The target was FAD assembly factor SdhE from Hyphomicrobium album.

Target sequence: MQDDLETRRRRAAYRAAHRGTKEMDIVLGRYAEARLASMSPTELAVFERLLALPDPLLNQWFTQGSVVDAGEFAGLIDGLRAHHGLSQLAAGEGFETK

Starting nanobody, numbered sequentially: QVQLQESGGGLVQAGGSLRLSCAASGSIADADSVTWYRQAPGKQREWVATMTNGGPLFYASSVEGRFTLSRDNAKNTVYLQMNSLKPEDTAVYYCNLNRDFDDYWGQGTQVTVSS

Modelled complex:
């Protein structure tokens, strides 16, 4: 598919916010909103591959204390968790995951 | 549009092995992910394993070390090798292919593990 970077970023933002579970929509959507514009093309490609993964796998990585065997996604999941924690501190109330 | 067909299920004794196949009507080389799920009677569907485009394989903790994903691009088929099977593995196994954020599902294949 021959999409330019801006089109790819907008599509990734939409997909991150429209996963089908409220928890993952919020986590991924807020992260995408904050970070997509600053991602290099290589970072964006990894994020796009993350978005193709099933929600149970993402939720497992996000809710567990370790991202064992997350491979290329480990840093991205750590970033998601850190951003979520900062976002919850700023809002004053916590996001509850299952 | 992609059509998927699972096969290779059946009845096996505990400790035995089966290999499931998920054959696609089109190329799997450009799929973003291929995922196996399973559903036992009266239970919610459970994630089993995921193969990503370009390499990484992910397994649920309940099957890690016993189940192995592989693929044959020439046959447009993903395999799930299931070893050391347990009665708890009894379920209908479903294949899911994700491409361009669209999900495609097969009809499932029954796996029954007797004690």
């Amino acid at each position: 598919m021959q999409d330019d970077l801006e089109t790819r970023r907008r599509r990734a933002a939409y997909r991150a916010a429209h996963r089908g579970t409220k928890e993952m929509d919020i986590v991924l959507g807020r992260y995408a909103e904050a970070r997509l514009a600053s991602m290099s093309p290589t970072e964006l490609a990894v994020f796009e591959r993350l978005l193709a993964l099933p929600d149970p796998l993402l939720n497992q990585w996000f809710t567990q204390g370790s991202v064992v065997d997350a491979g290329e996604f480990a840093g991205l999941i750590d970033g998601l968790r850190a951003h979520h924690g900062l976002s919850q501190l700023a809002a004053g109330e916590g996001f509850e995951t299952k | 549009q992609v059509q998927l067909q699972e096969s290779g299920g059946g009845l096996v004794q505990a400790g035995g092995s089966l290999r499931l196949s998920c054959a696609a009507s089109g190329s799997i080389a450009d799929a973003d992910s291929v995922t196996w799920y399973r559903q036992a009677p009266g239970k919610q569907r459970e994630w089993v394993a995921t193969m990503t485009n370009g390499g990484p394989l992910f397994y649920a903790s309940s099957v890690e070390g016993r189940f192995t994903l592989s693929r044959d691009n020439a046959k447009n088929t993903v395999y799930l090798q299931m070893n050391s099977l347990k009665p708890e593995d009894t379920a209908v196994y479903y294949c899911n292919l994700n491409r361009d954020f669209d999900d495609y599902w097969g009809q499932g294949t029954q796996v029954t593990v007797s004690s």

All structures and effects on binding described here were computed predictions, and none was measured.

## Mutant 1: D32I, F58L

D32I with F58L was predicted to hurt binding severely. In the parent, here the starting nanobody, Asp32 of CDR1 rested against target Ala52, and Phe58 of CDR2 lay on a hydrophobic patch formed by target Leu57, Trp61, Ala70 and Phe73. The mutant could not be placed reliably on the target. Leucine may have been too small for that patch, but its effect could not be separated from that of Ile32.

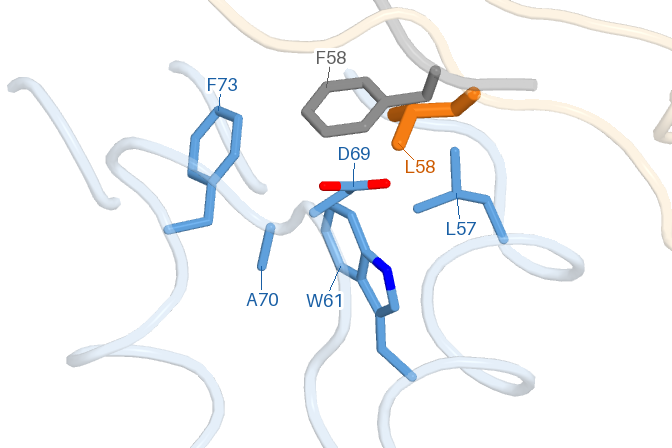
F58L, with the old side chain in gray, the new one in orange, and target Leu57, Trp61, Asp69, Ala70 and Phe73 in blue. Only one of the repeated predictions is pictured each time, with dashes for its possible hydrogen bonds; a bond that most other predictions lack is treated as absent in the text.

## Mutant 2: T50R, F58Y

With the parent as the baseline, T50R and F58Y sharply lowered predicted affinity. Thr50 of CDR2 had sat against target Pro54, and the mutant yielded no dependable complex. A long, charged arginine may have fitted poorly there, while tyrosine would have brought a hydroxyl into the largely nonpolar surroundings of binder Phe58.

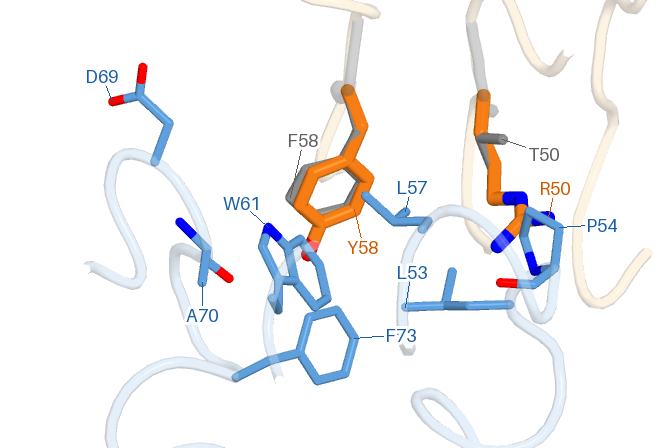
T50R and F58Y laid onto the parent's pose, with target Leu53, Pro54, Leu57, Trp61, Asp69, Ala70 and Phe73.

## Mutant 3: T52I, F101H

The complex bearing T52I and F101H was predicted to be far looser than the parent's. Thr52 of CDR2 had only grazed target Leu53, whereas Phe101 of CDR3 had lain against target Arg11, Arg15 and Leu51. No trustworthy binding mode emerged. The smaller, more polar histidine may have been a poor substitute for a phenyl ring, which can pack against both leucine and arginine.

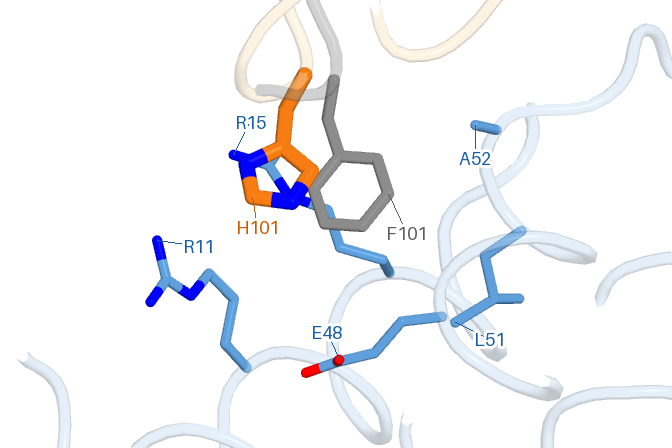
F101H laid onto the parent's pose, with target Arg11, Arg15, Glu48, Leu51 and Ala52.

## Mutant 4: S33T, L57T

Once S33T and L57T were made, the binder was expected to grip more tightly than the parent. Ser33 of CDR1 had hydrogen-bonded to the backbone of target Ala52, while Thr33 only brushed target Ala52 and Leu53. Binder position 57, in CDR2, made no lasting contact before or after.

Elsewhere, the backbone of binder Tyr59 gained a hydrogen bond to target Gln60, binder Phe101 exchanged target Arg11 for Ala52, and binder Asp32 lost its packing against that alanine. The benefit may therefore have come from a subtle reseating of the loops. Both substitutions were carried forward.

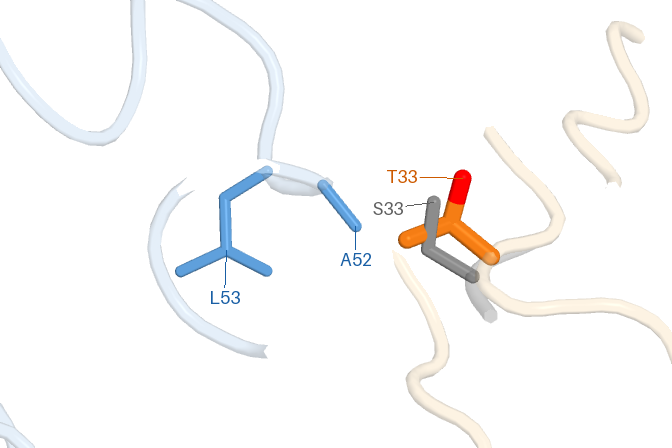
S33T beside target Ala52 and Leu53.

## Mutant 5: F58L, F101W

F58L with F101W was a large predicted regression from the new parent. Binder Leu58 still met target Leu57 and Trp61, and binder Trp101 kept target Arg15 and Leu51 but lost Ala52. Binder Pro56 gained contact with target Ala70, Gly71 and Phe73, while the hydrogen bond from binder Tyr59 to target Gln60 disappeared. The added packing apparently did not make up for the losses.

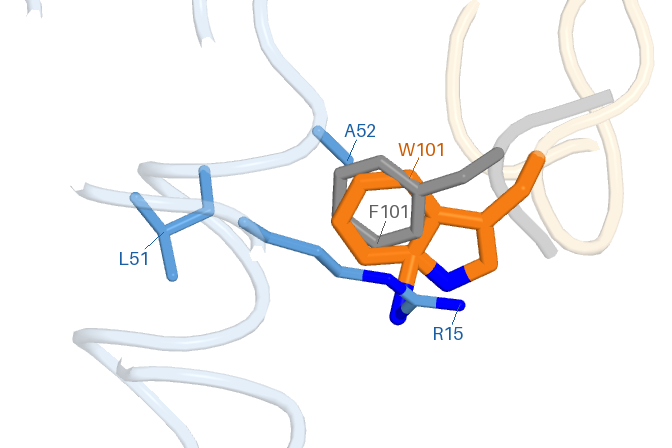
F101W beside target Arg15, Leu51 and Ala52.

## Mutant 6: D100S, F101E

In the prediction, D100S with F101E seemed to hurt binding. At CDR3 position 100, serine grazed target Arg15 just as aspartate had. Binder Glu101 formed a salt bridge with target Arg11 but gave up the phenylalanine's contacts with target Arg15, Leu51 and Ala52. Although binder Trp47 also reached target Pro54, the ion pair seemed a poor trade for aromatic packing.

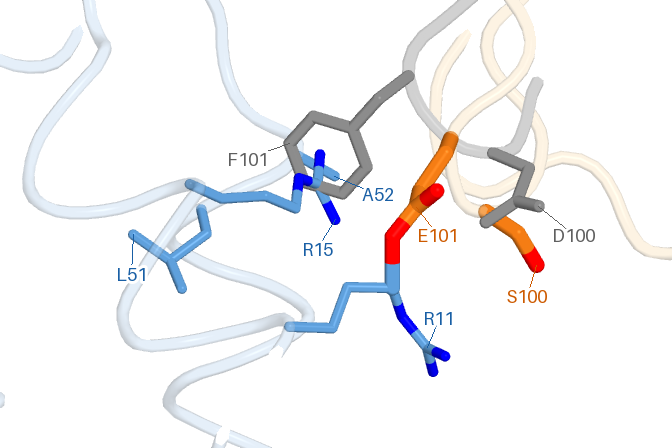
D100S and F101E with target Arg11, Arg15, Leu51 and Ala52.

## Mutant 7: T33I, T52F, F101T

Relative to the parent, T33I, T52F and F101T lowered computed affinity. Binder Ile33 now pressed against target Leu53, and binder Phe52 reached target Leu53, Trp61 and Phe73. The nanobody shifted, with its Trp47 replacing its Thr50 against target Pro54, and its small Thr101 held no stable contact. Extra hydrophobic bulk in CDR1 and CDR2 apparently could not replace the CDR3 anchor.

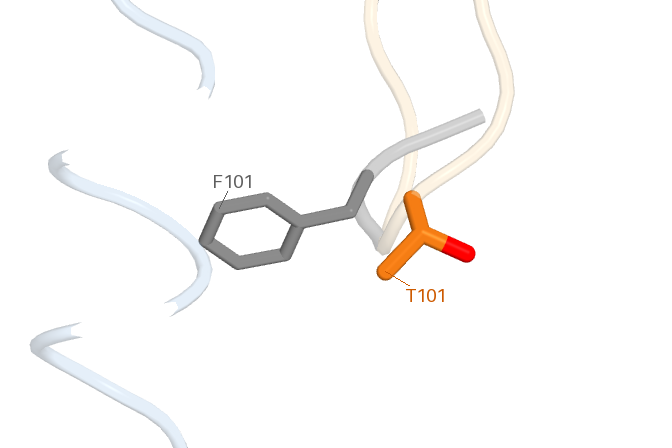
F101T with the parent laid onto the new pose and no target residue near enough to draw.

## Mutant 8: D100E, F101L

The modelled complex with D100E and F101L was likely looser than the parent's. Binder Glu100 gained a salt bridge and a backbone hydrogen bond to target Arg11. Binder Leu101 touched target Arg11, Ala12, Arg15, Glu48 and Leu51, and its backbone hydrogen-bonded to that Arg15, which also paired with binder Asp103. However, the nanobody moved, and its Tyr59 lost the bond to target Gln60. The richer CDR3 contacts may have come at the expense of CDR2's seating.

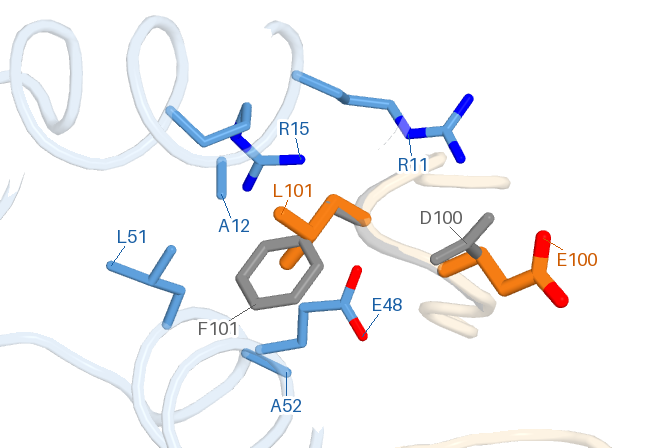
D100E and F101L, with the parent laid onto the new pose, beside target Arg11, Ala12, Arg15, Glu48, Leu51 and Ala52.

## Mutant 9: F58M, F101W

With F58M and F101W in place, the binder was expected to hold the target more loosely than the parent did. Both new side chains kept their predecessors' partners, and binder Thr50 and Pro56 gained target Leu57 and Phe73, respectively, so the contacts did not explain the decline. It was milder than in mutant 5, which differed only by having Leu58, suggesting that flexible methionine was the better tolerated replacement.

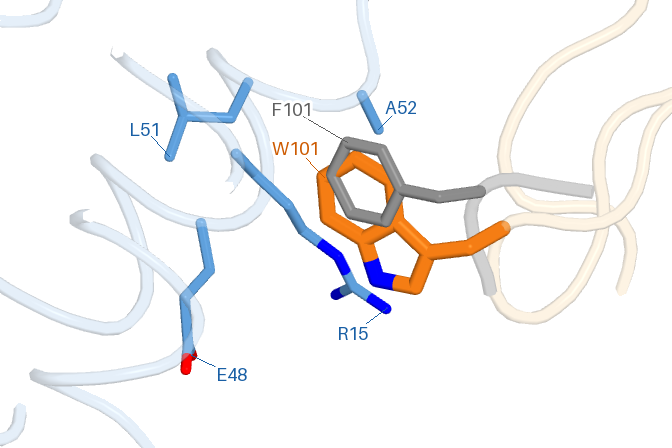
F101W with target Arg15, Glu48, Leu51 and Ala52.

## Mutant 10: T35N, D103N

T35N with D103N was a predicted improvement on the parent. Asn35 of CDR1 only skimmed target Pro54, as threonine had, and CDR3 position 103 lost its negative charge without making any steady contact. Framework residue Trp47 gained packing against target Pro54. Aromatic rings pair well with proline, so this indirect change may have helped, though neither substitution could be credited alone. Both were kept.

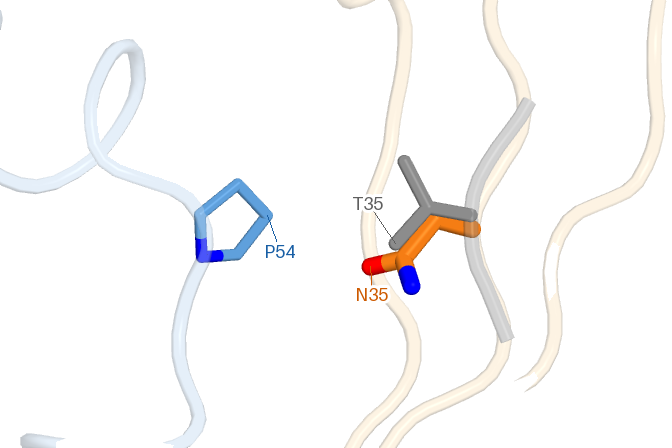
T35N beside target Pro54.

## Mutant 11: V34M, P56S, R99I

V34M, P56S and R99I together were predicted to help binding. These positions, in CDR1, CDR2 and CDR3 respectively, had no persistent contact with the target before or after. The only contact gained was binder Thr33 settling against target Ala52. An effect on loop shape was plausible, but the cause remained unclear. This mutant became the parent.

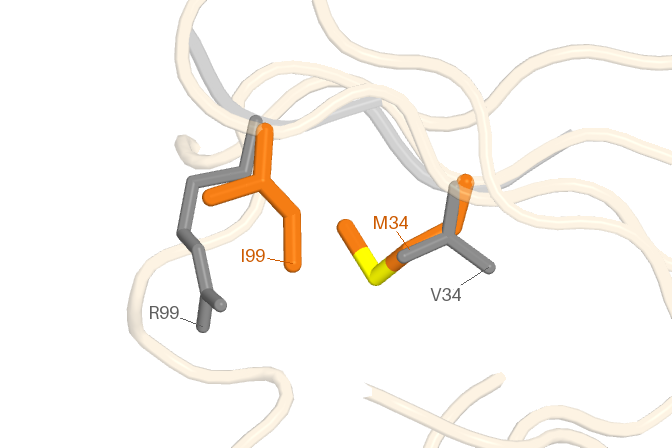
V34M and R99I, with no target residue near enough to draw.

## Mutant 12: N35F, F58Y

Against the updated parent, N35F and F58Y greatly reduced predicted affinity. Binder Asn35 had lightly touched target Pro54, and binder Phe58 had covered target Leu57, Trp61, Ala70 and Phe73. As with mutant 2, which also carried Tyr58, no reliable complex was found. This cast suspicion on the hydroxyl, although crowding by binder Phe35 was also possible.

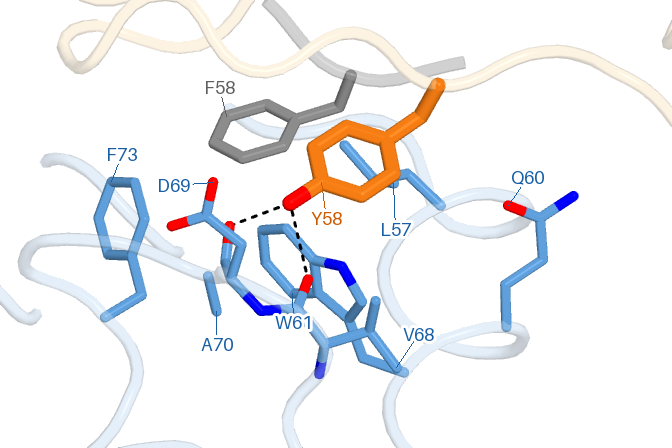
F58Y with target Leu57, Gln60, Trp61, Val68, Asp69, Ala70 and Phe73.

## Mutant 13: F58L, F101Y

The complex carrying F58L and F101Y was computed to be much looser than the parent's. Binder Leu58 kept target Leu57 and Trp61 but fell short of Ala70 and Phe73. Binder Thr50 left target Leu57, and the backbones of binder Tyr59 and Ser61 lost their hydrogen bonds to target Gln60. Binder Tyr101 preserved the ring's contacts and bonded to the backbone of target Glu48, and CDR1 engaged target Ala52 more closely. The losses around CDR2 probably outweighed these gains.

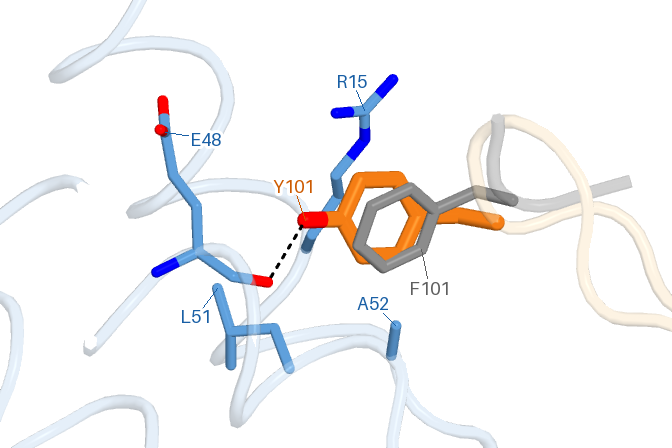
F101Y with target Arg15, Glu48, Leu51 and Ala52.

## Mutant 14: T52I, N53R, N98D

After T52I, N53R and N98D, the binder's predicted grip was far weaker than the parent's. In CDR2, Thr52 had brushed target Leu53 and Phe73, and Ile52 leaned on the latter, while position 53 still found no stable partner. Asp98 of CDR3 came just within reach of target Ala52. These modest contact changes did not explain so large a drop.

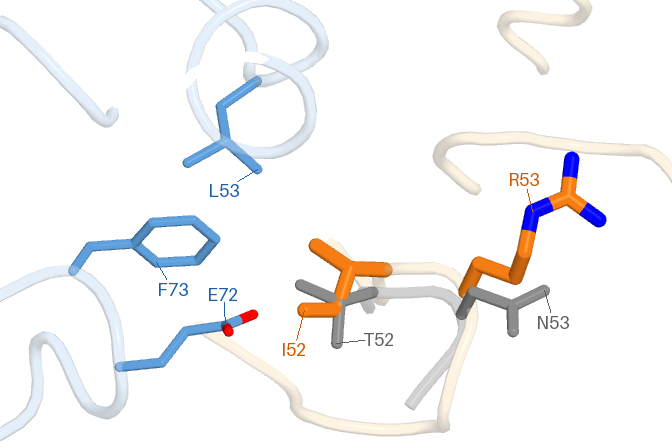
T52I and N53R with target Leu53, Glu72 and Phe73.

## Mutant 15: T50K, F101L

T50K with F101L marked a steep computed regression from the parent. Binder Thr50 had nestled against target Pro54 and Leu57, and binder Phe101 against target Arg15, Leu51 and Ala52. The mutant's placement was uncertain. Leu101 had allowed a defined complex in mutant 8, whereas neither mutant with a long, basic residue at position 50 gave one, so lysine was the likelier culprit.

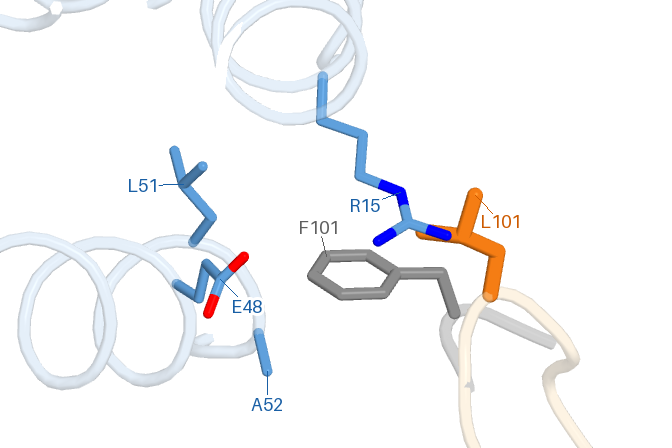
F101L laid onto the parent's pose, with target Arg15, Glu48, Leu51 and Ala52.

## Mutant 16: F58V, D100N, F101M

F58V, D100N and F101M appeared to hurt modelled binding badly. Binder Val58 retained target Leu57 and Trp61 but lost Ala70 and Phe73. In CDR3, Asn100 gave up the faint contact with target Arg15, and Met101 touched only that arginine. Removing both phenyl rings probably left both packing sites underfilled.

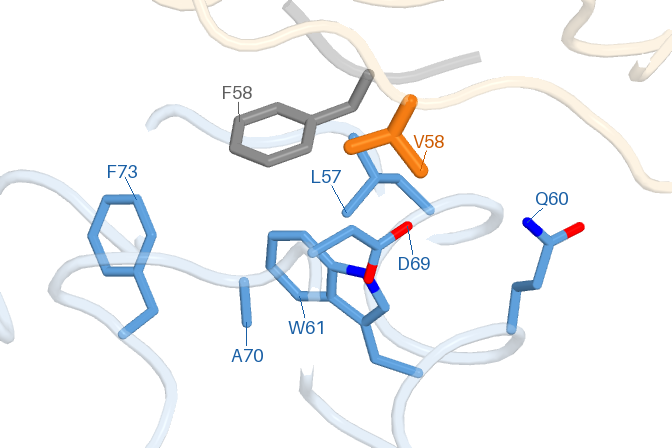
F58V with target Leu57, Gln60, Trp61, Asp69, Ala70 and Phe73.

## Mutant 17: D32M, F101Q

Compared with the parent, D32M and F101Q lowered predicted affinity. Binder Met32 made firmer contact with target Ala52 than aspartate had. Binder Gln101 hydrogen-bonded to target Arg15 but lost Leu51 and Ala52, and binder Ser61 lost its bond to target Gln60. Again, a polar interaction seemed not to repay the loss of the ring.

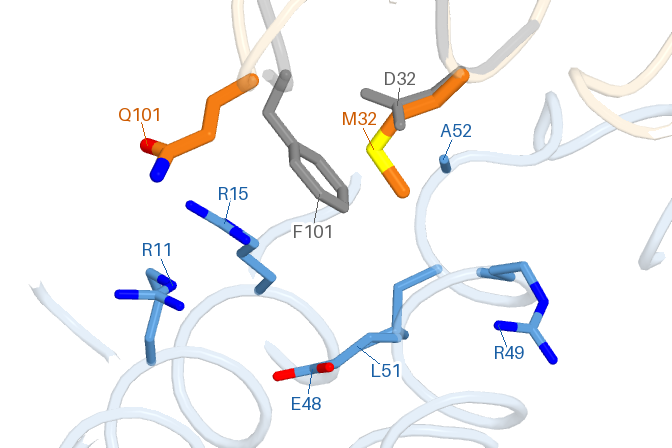
D32M and F101Q with target Arg11, Arg15, Glu48, Arg49, Leu51 and Ala52.

## Final design

The best design was mutant 11, carrying S33T, V34M, T35N, P56S, L57T, R99I and D103N. It was predicted to bind far better than the starting nanobody, and its interface was modelled with confidence.

Final sequence: QVQLQESGGGLVQAGGSLRLSCAASGSIADADTMNWYRQAPGKQREWVATMTNGGSTFYASSVEGRFTLSRDNAKNTVYLQMNSLKPEDTAVYYCNLNIDFDNYWGQGTQVTVSS

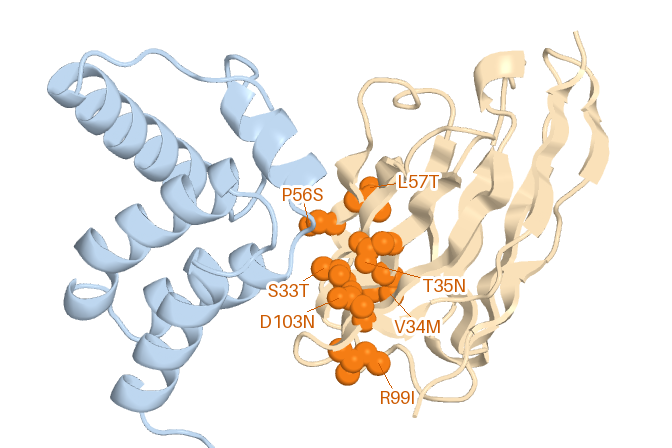
The final complex, with the target in pale blue, the binder in pale orange and the substituted side chains as orange spheres.

## What the target wants

The predictions favored phenylalanine at two binder positions: Phe58 against target Leu57, Trp61, Ala70 and Phe73, and Phe101 against target Arg15, Leu51 and Ala52. They also favored an aromatic binder Trp47 over target Pro54, Pro56 and Leu57, a compact, uncharged binder Thr50 beside target Pro54 and Leu57, and a small binder Thr33 at target Ala52. Backbone hydrogen bonds from binder Tyr59 and Ser61 to target Gln60 completed the interface.

The predictions disfavored long, basic side chains at binder position 50 and every replacement tried for Phe58 or Phe101, even aromatic ones, although none was tested alone. New salt bridges or extra contacts did not rescue those mutants. The predicted gains came from keeping both phenylalanines and changing residues at the edge of the interface or outside it.